# Fitting a minibinder to a hemerythrin-like protein

The target, a hemerythrin-like domain-containing protein from Sphingomonadaceae: MDLDELRRQHAAIGLTARALEQAVSETYQPDGVARLRWQLARQLMTHVAFEDRIFYPTLKRSAEARTRDRATMLERELGALGDRFKAYMTDWSDARIRREWPAFCAETRPILNMLMDRIGQEDRLFDTLAHDRTIRHGTTARSA

The starting design, a 93-residue minibinder: MNEEIIENLEEFIEDLKKERERAKKSEDPEFKKAMVEFYDYMIDVFSEFLELAKKGDEKLLEKAIKKYKKNDPRYSAAADFYEFLLKEEKKKE

The site is a mostly helical surface that mixes greasy side chains, including the target's W38, M45 and F50, with charged ones such as R42, R53 and K86. In the starting design, binder helix 1 runs past the target's R8 and R42, helix 2 faces F50 and the target's N-terminus, and helix 4 lies across the stretch from W38 to M89.

All the structures and binding outcomes here come from computation, with nothing measured in the lab. Each mutant is built on the running best and compared with it, and swaps always refer to binder residues.

## Helix 2 and the target's F50 patch

The first mutant carries F31G. All told, it is predicted to bind about as well as the starting design. The binder's F31 rests against the target's M1, D2, E5 and F50, while glycine makes no lasting contact. A salt bridge from binder E19 to target R8 also disappears. Since so much can go at no apparent cost, this ring probably contributes less than its position suggests. The starting design remains the running best.

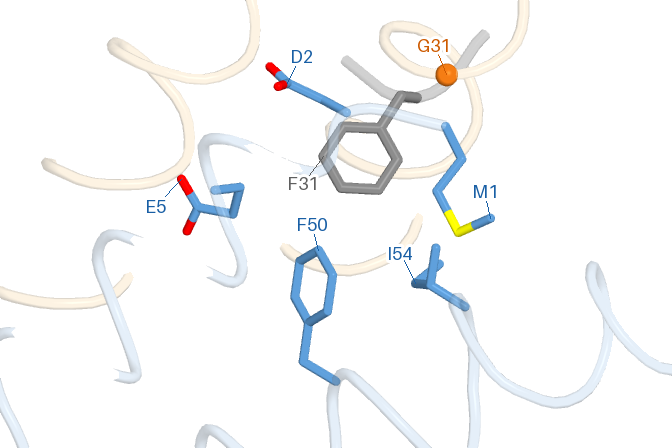
F31G beside the target's M1, D2, E5 and F50, with the old side chain in gray, the new one in orange and target residues in blue. Here and below, any dashes link polar atoms that lie close in one sampled model; the text follows the consensus of the predictions, so the two can differ.

Next come E4Q and F31H together. It would seem that they leave predicted affinity lower. E4Q removes a negative charge near the target's D94, and F31H puts a more polar ring at the F50 patch. The model cannot place this mutant on the target with confidence, so there are no reliable new contacts to compare and no way to divide the blame. Neither swap is kept.

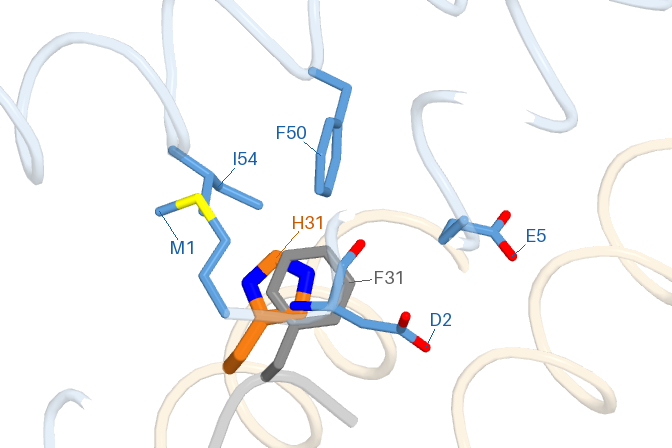
F31H with the target's M1, D2, E5, F50 and I54.

The pairing of F38W and Y75Q leaves computed affinity roughly as is. The binder's F38 touches the target's A49 and F50, and tryptophan retains only A49. In the loop before helix 4, Y75 leans on the target's A49 and R53 and hydrogen-bonds to the latter, whereas glutamine just grazes M45, A49 and D52. The thinner contacts bring no clear penalty, but with no gain either, the running best stands.

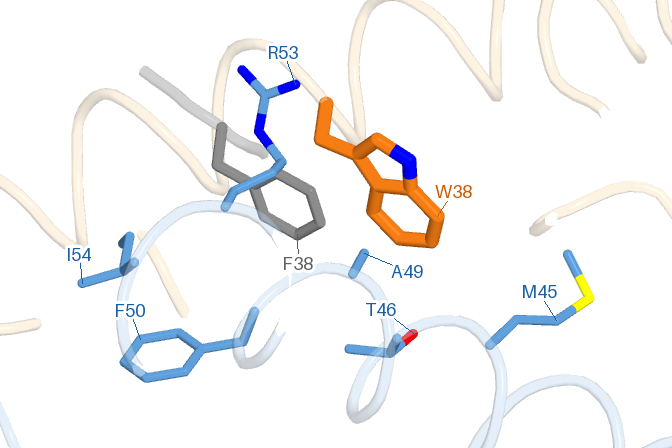
F38W among the target's T46, A49, F50 and R53.

## Around the target's M45 and F50

With A78L, the binder is predicted to grip the target far better. Alanine at this helix 4 position has no stable contact, but leucine reaches the target's M45. Two more contacts appear elsewhere, binder N8 against target R42 and binder F38 against target T46.

Methionine's flexible, nonpolar side chain is a natural partner for leucine. The likely explanation is that the longer side chain fills a gap and helps the neighboring helices settle against the target. This mutant becomes the running best.

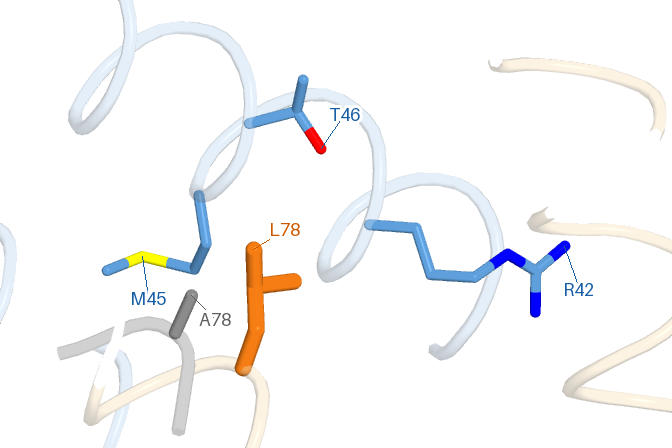
A78L next to the target's R42, M45 and T46.

The following mutant combines M35Q and E37D, both in helix 2, and the predicted effect is favorable for binding. The binder's M35 touches the target's E5 and F50, and glutamine keeps only F50. Position 37 stays clear of the target with either acid. Binder S26 also loses its hydrogen bond to target D2, and binder R74 comes away from target D52.

A polar amide may be more comfortable than methionine beside a charged rim, but the contacts don't explain the gain, and neither swap is tested alone. Both join A78L in the running best.

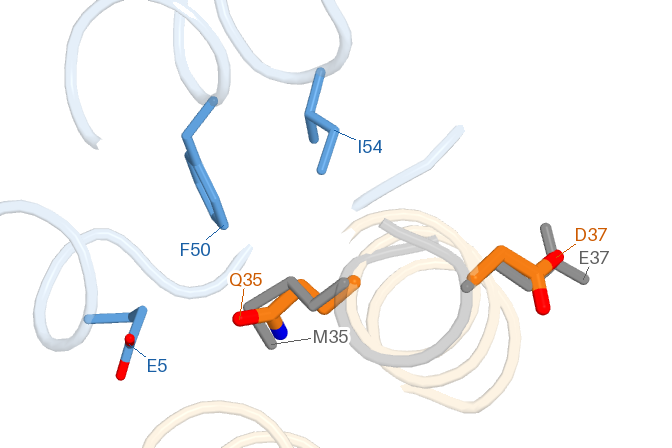
M35Q and E37D, shown with the target's E5, F50 and I54.

## Helix 4, from the target's W38 to D94

All told, the E88A mutant is expected to bind much more weakly. The binder's E88 only brushes the target's S93, and alanine has no persistent contact. Farther off, binder R74 stops resting on target R53. These small changes don't account for so large a drop. The glutamate may matter through overall charge or the way the binder sits, and it stays.

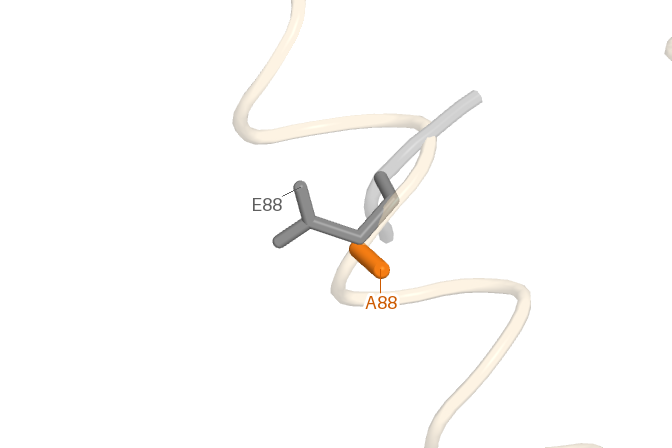
E88A, with the old binder laid onto the new pose and no target residue near enough to draw.

L85H would seem to lower affinity in the model. Leucine and histidine both lie against the target's W38, and the mutant even gains contacts there through binder E4 and N8, plus a salt bridge from binder R74 to target D52. However, R74 leaves the target's R53, and the binder's F81 loses the target's M45 and F85. A polar ring plausibly fits this greasy spot less well and unsettles F81, one helical turn away. Leucine is retained.

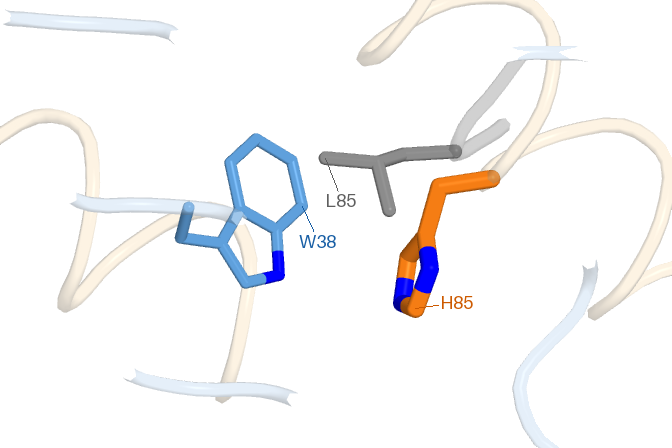
L85H against the target's W38.

L85H returns alongside E27P, and the pair weakens predicted affinity. Position 27, in a binder loop, makes no steady contact as either glutamate or proline. H85 still meets the target's W38, and a few new contacts form around W38 and R42, but binder Y39 slips off target F50. Once again the binder's F81 loses the target's M45 and F85. That repeat supports the idea that histidine disturbs its neighbor, and both swaps are dropped.

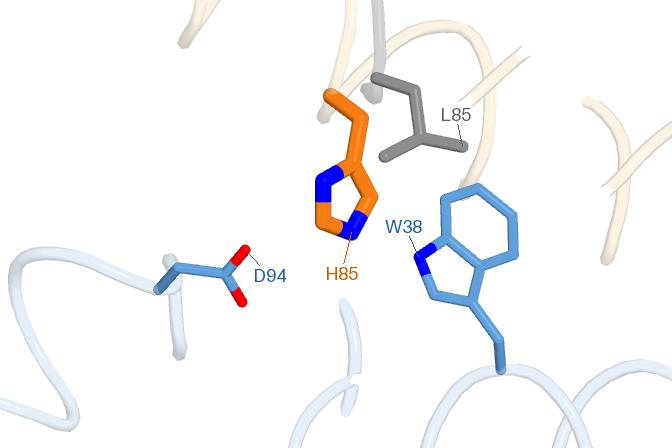
L85H in the double mutant, with the target's W38 and D94.

With S26V and E88Q, the binder's modelled grip is worse. Valine gives loop position 26 a contact with the target's D2 that serine lacks in the running best. Q88 goes beyond glutamate's light touch on the target's S93, settling against D94 and hydrogen-bonding to its backbone. Meanwhile, binder N8 loses target R42, and binder D28 loses its hydrogen bond to the backbone of target M1. The new contacts may not repay those losses, and the running best is unchanged.

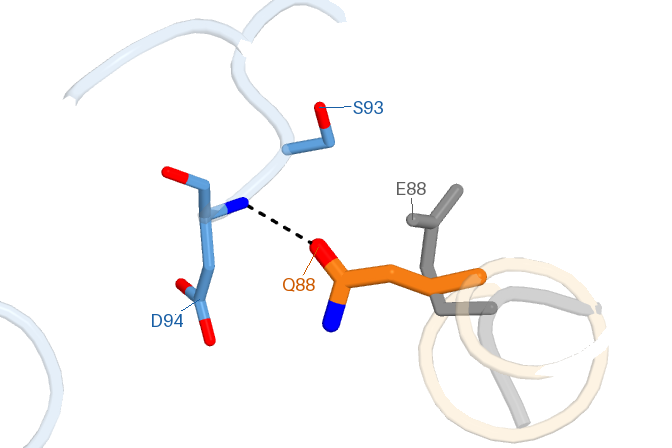
E88Q near the target's S93 and D94.

For D80S, the computed effect on binding is about neutral. The binder's D80 forms a salt bridge with the target's K86, while serine touches the lysine without pairing charges. Binder Y39 also loses target F50. Exposed salt bridges often add little because water competes for both partners, which may be the case here. D80 stays.

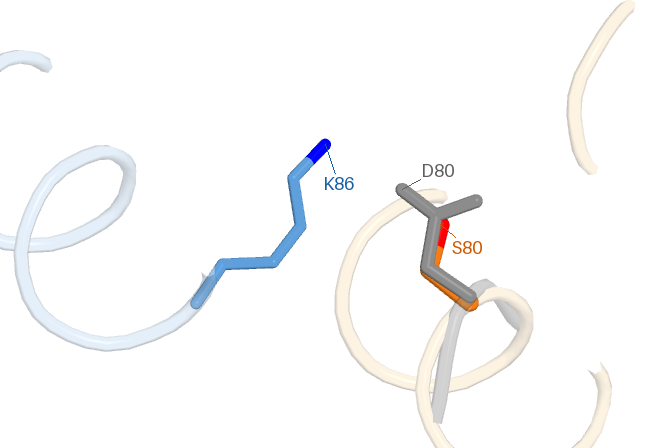
D80S beside the target's K86.

Another mutant joins F49A to E88Q. All told, it is predicted to bind far more weakly. Binder position 49, in helix 2, has no regular contact with the target before or after, and Q88 now sits against the target's S93. The interface offers little explanation. Removing a large phenylalanine could undermine the binder's own fold, but this is also another loss in which E88 is replaced, so the cause remains open. Neither swap goes forward.

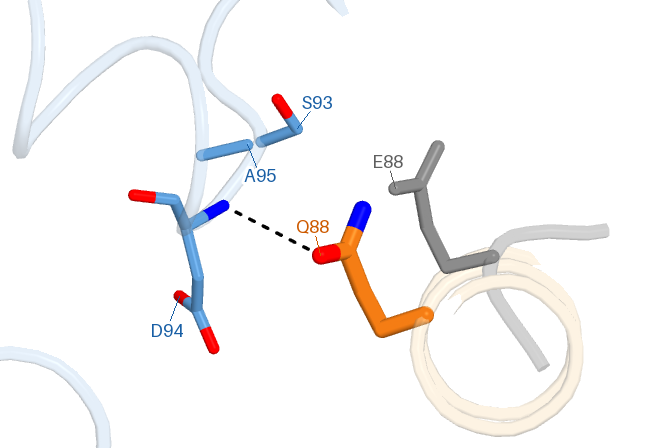
E88Q with the target's S93, D94 and A95.

It would seem that F81I leaves predicted affinity lower. The binder's F81 nestles among the target's W38, A41, M45, F85, K86 and M89. Isoleucine holds on to just W38 and M89, and binder N8 loses target R42. The binder's R74 and Y75 pick up contacts with the target's D52 and R53, apparently without making up the difference. A short, branched side chain probably cannot reach across this pocket, so F81 remains.

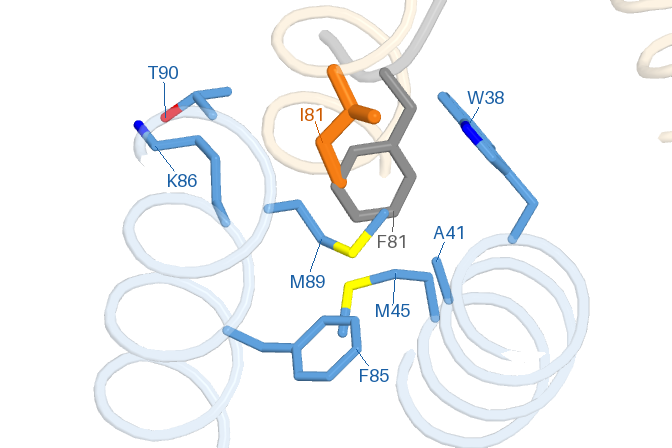
F81I in the pocket formed by the target's W38, A41, M45, F85, K86 and M89.

Combining F38W with F81M leaves expected affinity about where it is. Methionine keeps all of F81's target partners except A41. In helix 2, tryptophan keeps the target's A49, F50 and R53, gives up I54 and hydrogen-bonds to the backbone of T46. Smaller contacts come and go elsewhere.

The second swap muddies the comparison, but a long, flexible methionine seems to span the pocket better than isoleucine does. The running best keeps both phenylalanines.

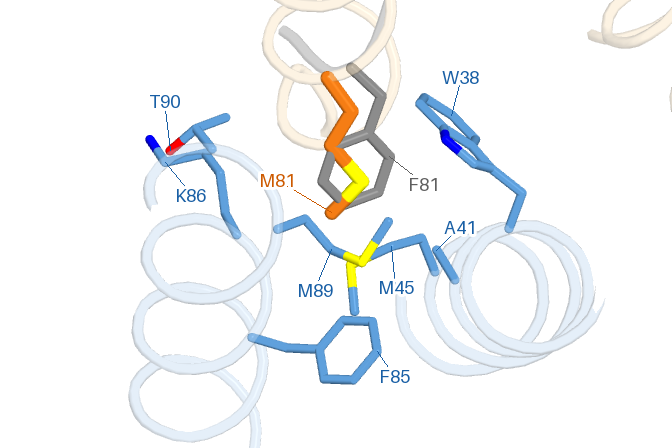
F81M among the target's W38, M45, F85, K86 and M89.

## The flanks and center of the interface

With F31Y and F84W, the binder is predicted to grip the target much worse. Tyrosine at 31 retains the target's M1, D2 and I54 but loses F50. At 84, in helix 4, tryptophan meets the same target residues as phenylalanine: W38, T90 and S93. The contacts alone don't explain a loss this large. Both swaps add bulk, so crowding is possible at either position, and neither is adopted.

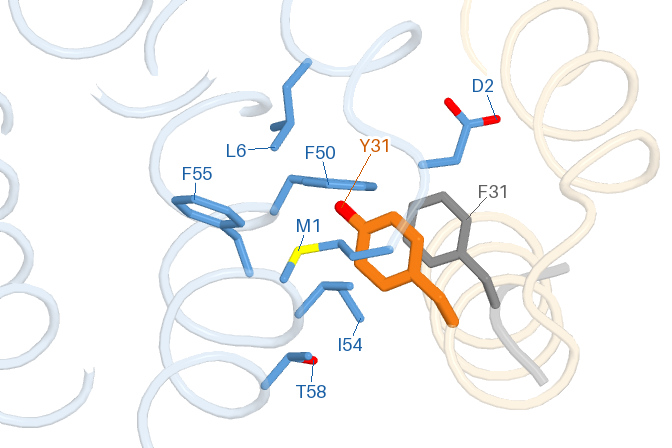
F31Y with the target's M1, D2, F50 and I54.

The predicted effect of A77G is unfavorable for binding. The binder's A77 sits against the target's M45, right beside L78, whereas glycine makes only glancing contact with the target's M45 and K86. Losing the methyl group probably leaves a small gap, and glycine also tends to loosen helices. Alanine stays.

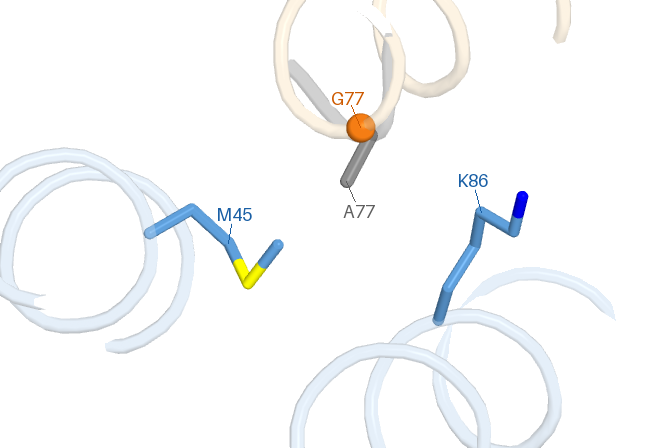
A77G near the target's M45 and K86.

All told, a mutant carrying Y75F and F84V is computed to bind far more weakly. Without its hydroxyl, the binder's ring at 75 no longer rests on the target's A49. Valine at 84 keeps the target's T90 but loses W38 and S93. Binder F38 and Y39 lose the target's I54 and F50 respectively, and binder E88 moves near the like-charged target D94.

Y75Q is tolerated in an earlier pair, which casts some suspicion on the shrunken side chain at 84, but no mutant separates the two swaps. Both are left behind.

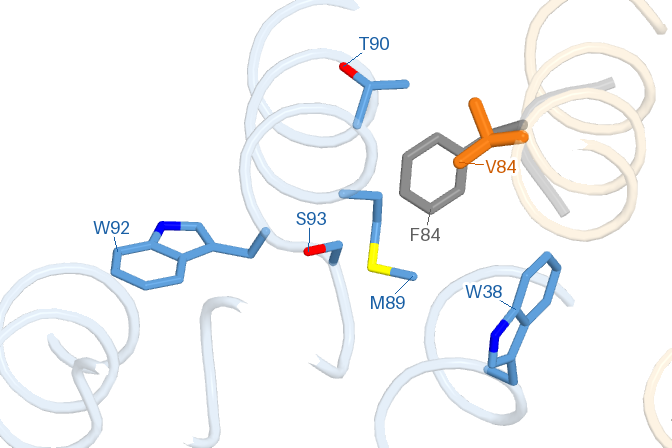
F84V beside the target's W38, M89, T90 and S93.

## What this target wants

The best design overall carries M35Q, E37D and A78L. It is predicted to bind far better than the starting design, with a confidently modelled interface.

Its sequence: MNEEIIENLEEFIEDLKKERERAKKSEDPEFKKAQVDFYDYMIDVFSEFLELAKKGDEKLLEKAIKKYKKNDPRYSALADFYEFLLKEEKKKE

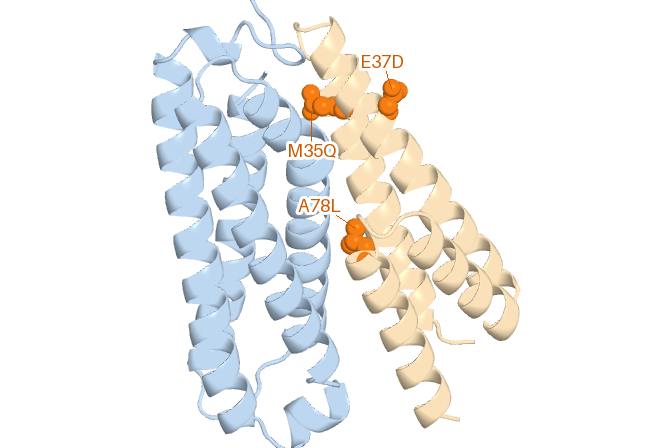
The final complex, with the target in pale blue, the binder in pale orange and the side chains that differ from the start as orange spheres.

The predictions favor a continuous nonpolar face on binder helix 4, covering the target's M45 and W38. That means leucine at 78, the clearest single gain, and alanine over glycine at 77. Position 81 suits a side chain with reach, such as phenylalanine or perhaps methionine, and 85 prefers leucine to histidine. Phenylalanine is the safest choice at 84, although its larger and smaller replacements are tested only in pairs.

On helix 2, the predictions favor Q35 and D37 together, and position 38 accepts phenylalanine or tryptophan over the target's A49 and F50. Helix 1 supplies polar partners for the target's arginines, with N8 and E11 meeting R42, though neither is varied. The side chain of binder F31 and the salt bridge from binder D80 each look dispensable.

The changes to avoid are short, branched or polar substitutes in the greasy patch at 81 and 85, and any replacement of binder E88, since every mutant lacking it is predicted to bind worse despite its slight contact. Binder F49 is also best left alone until its role is tested separately.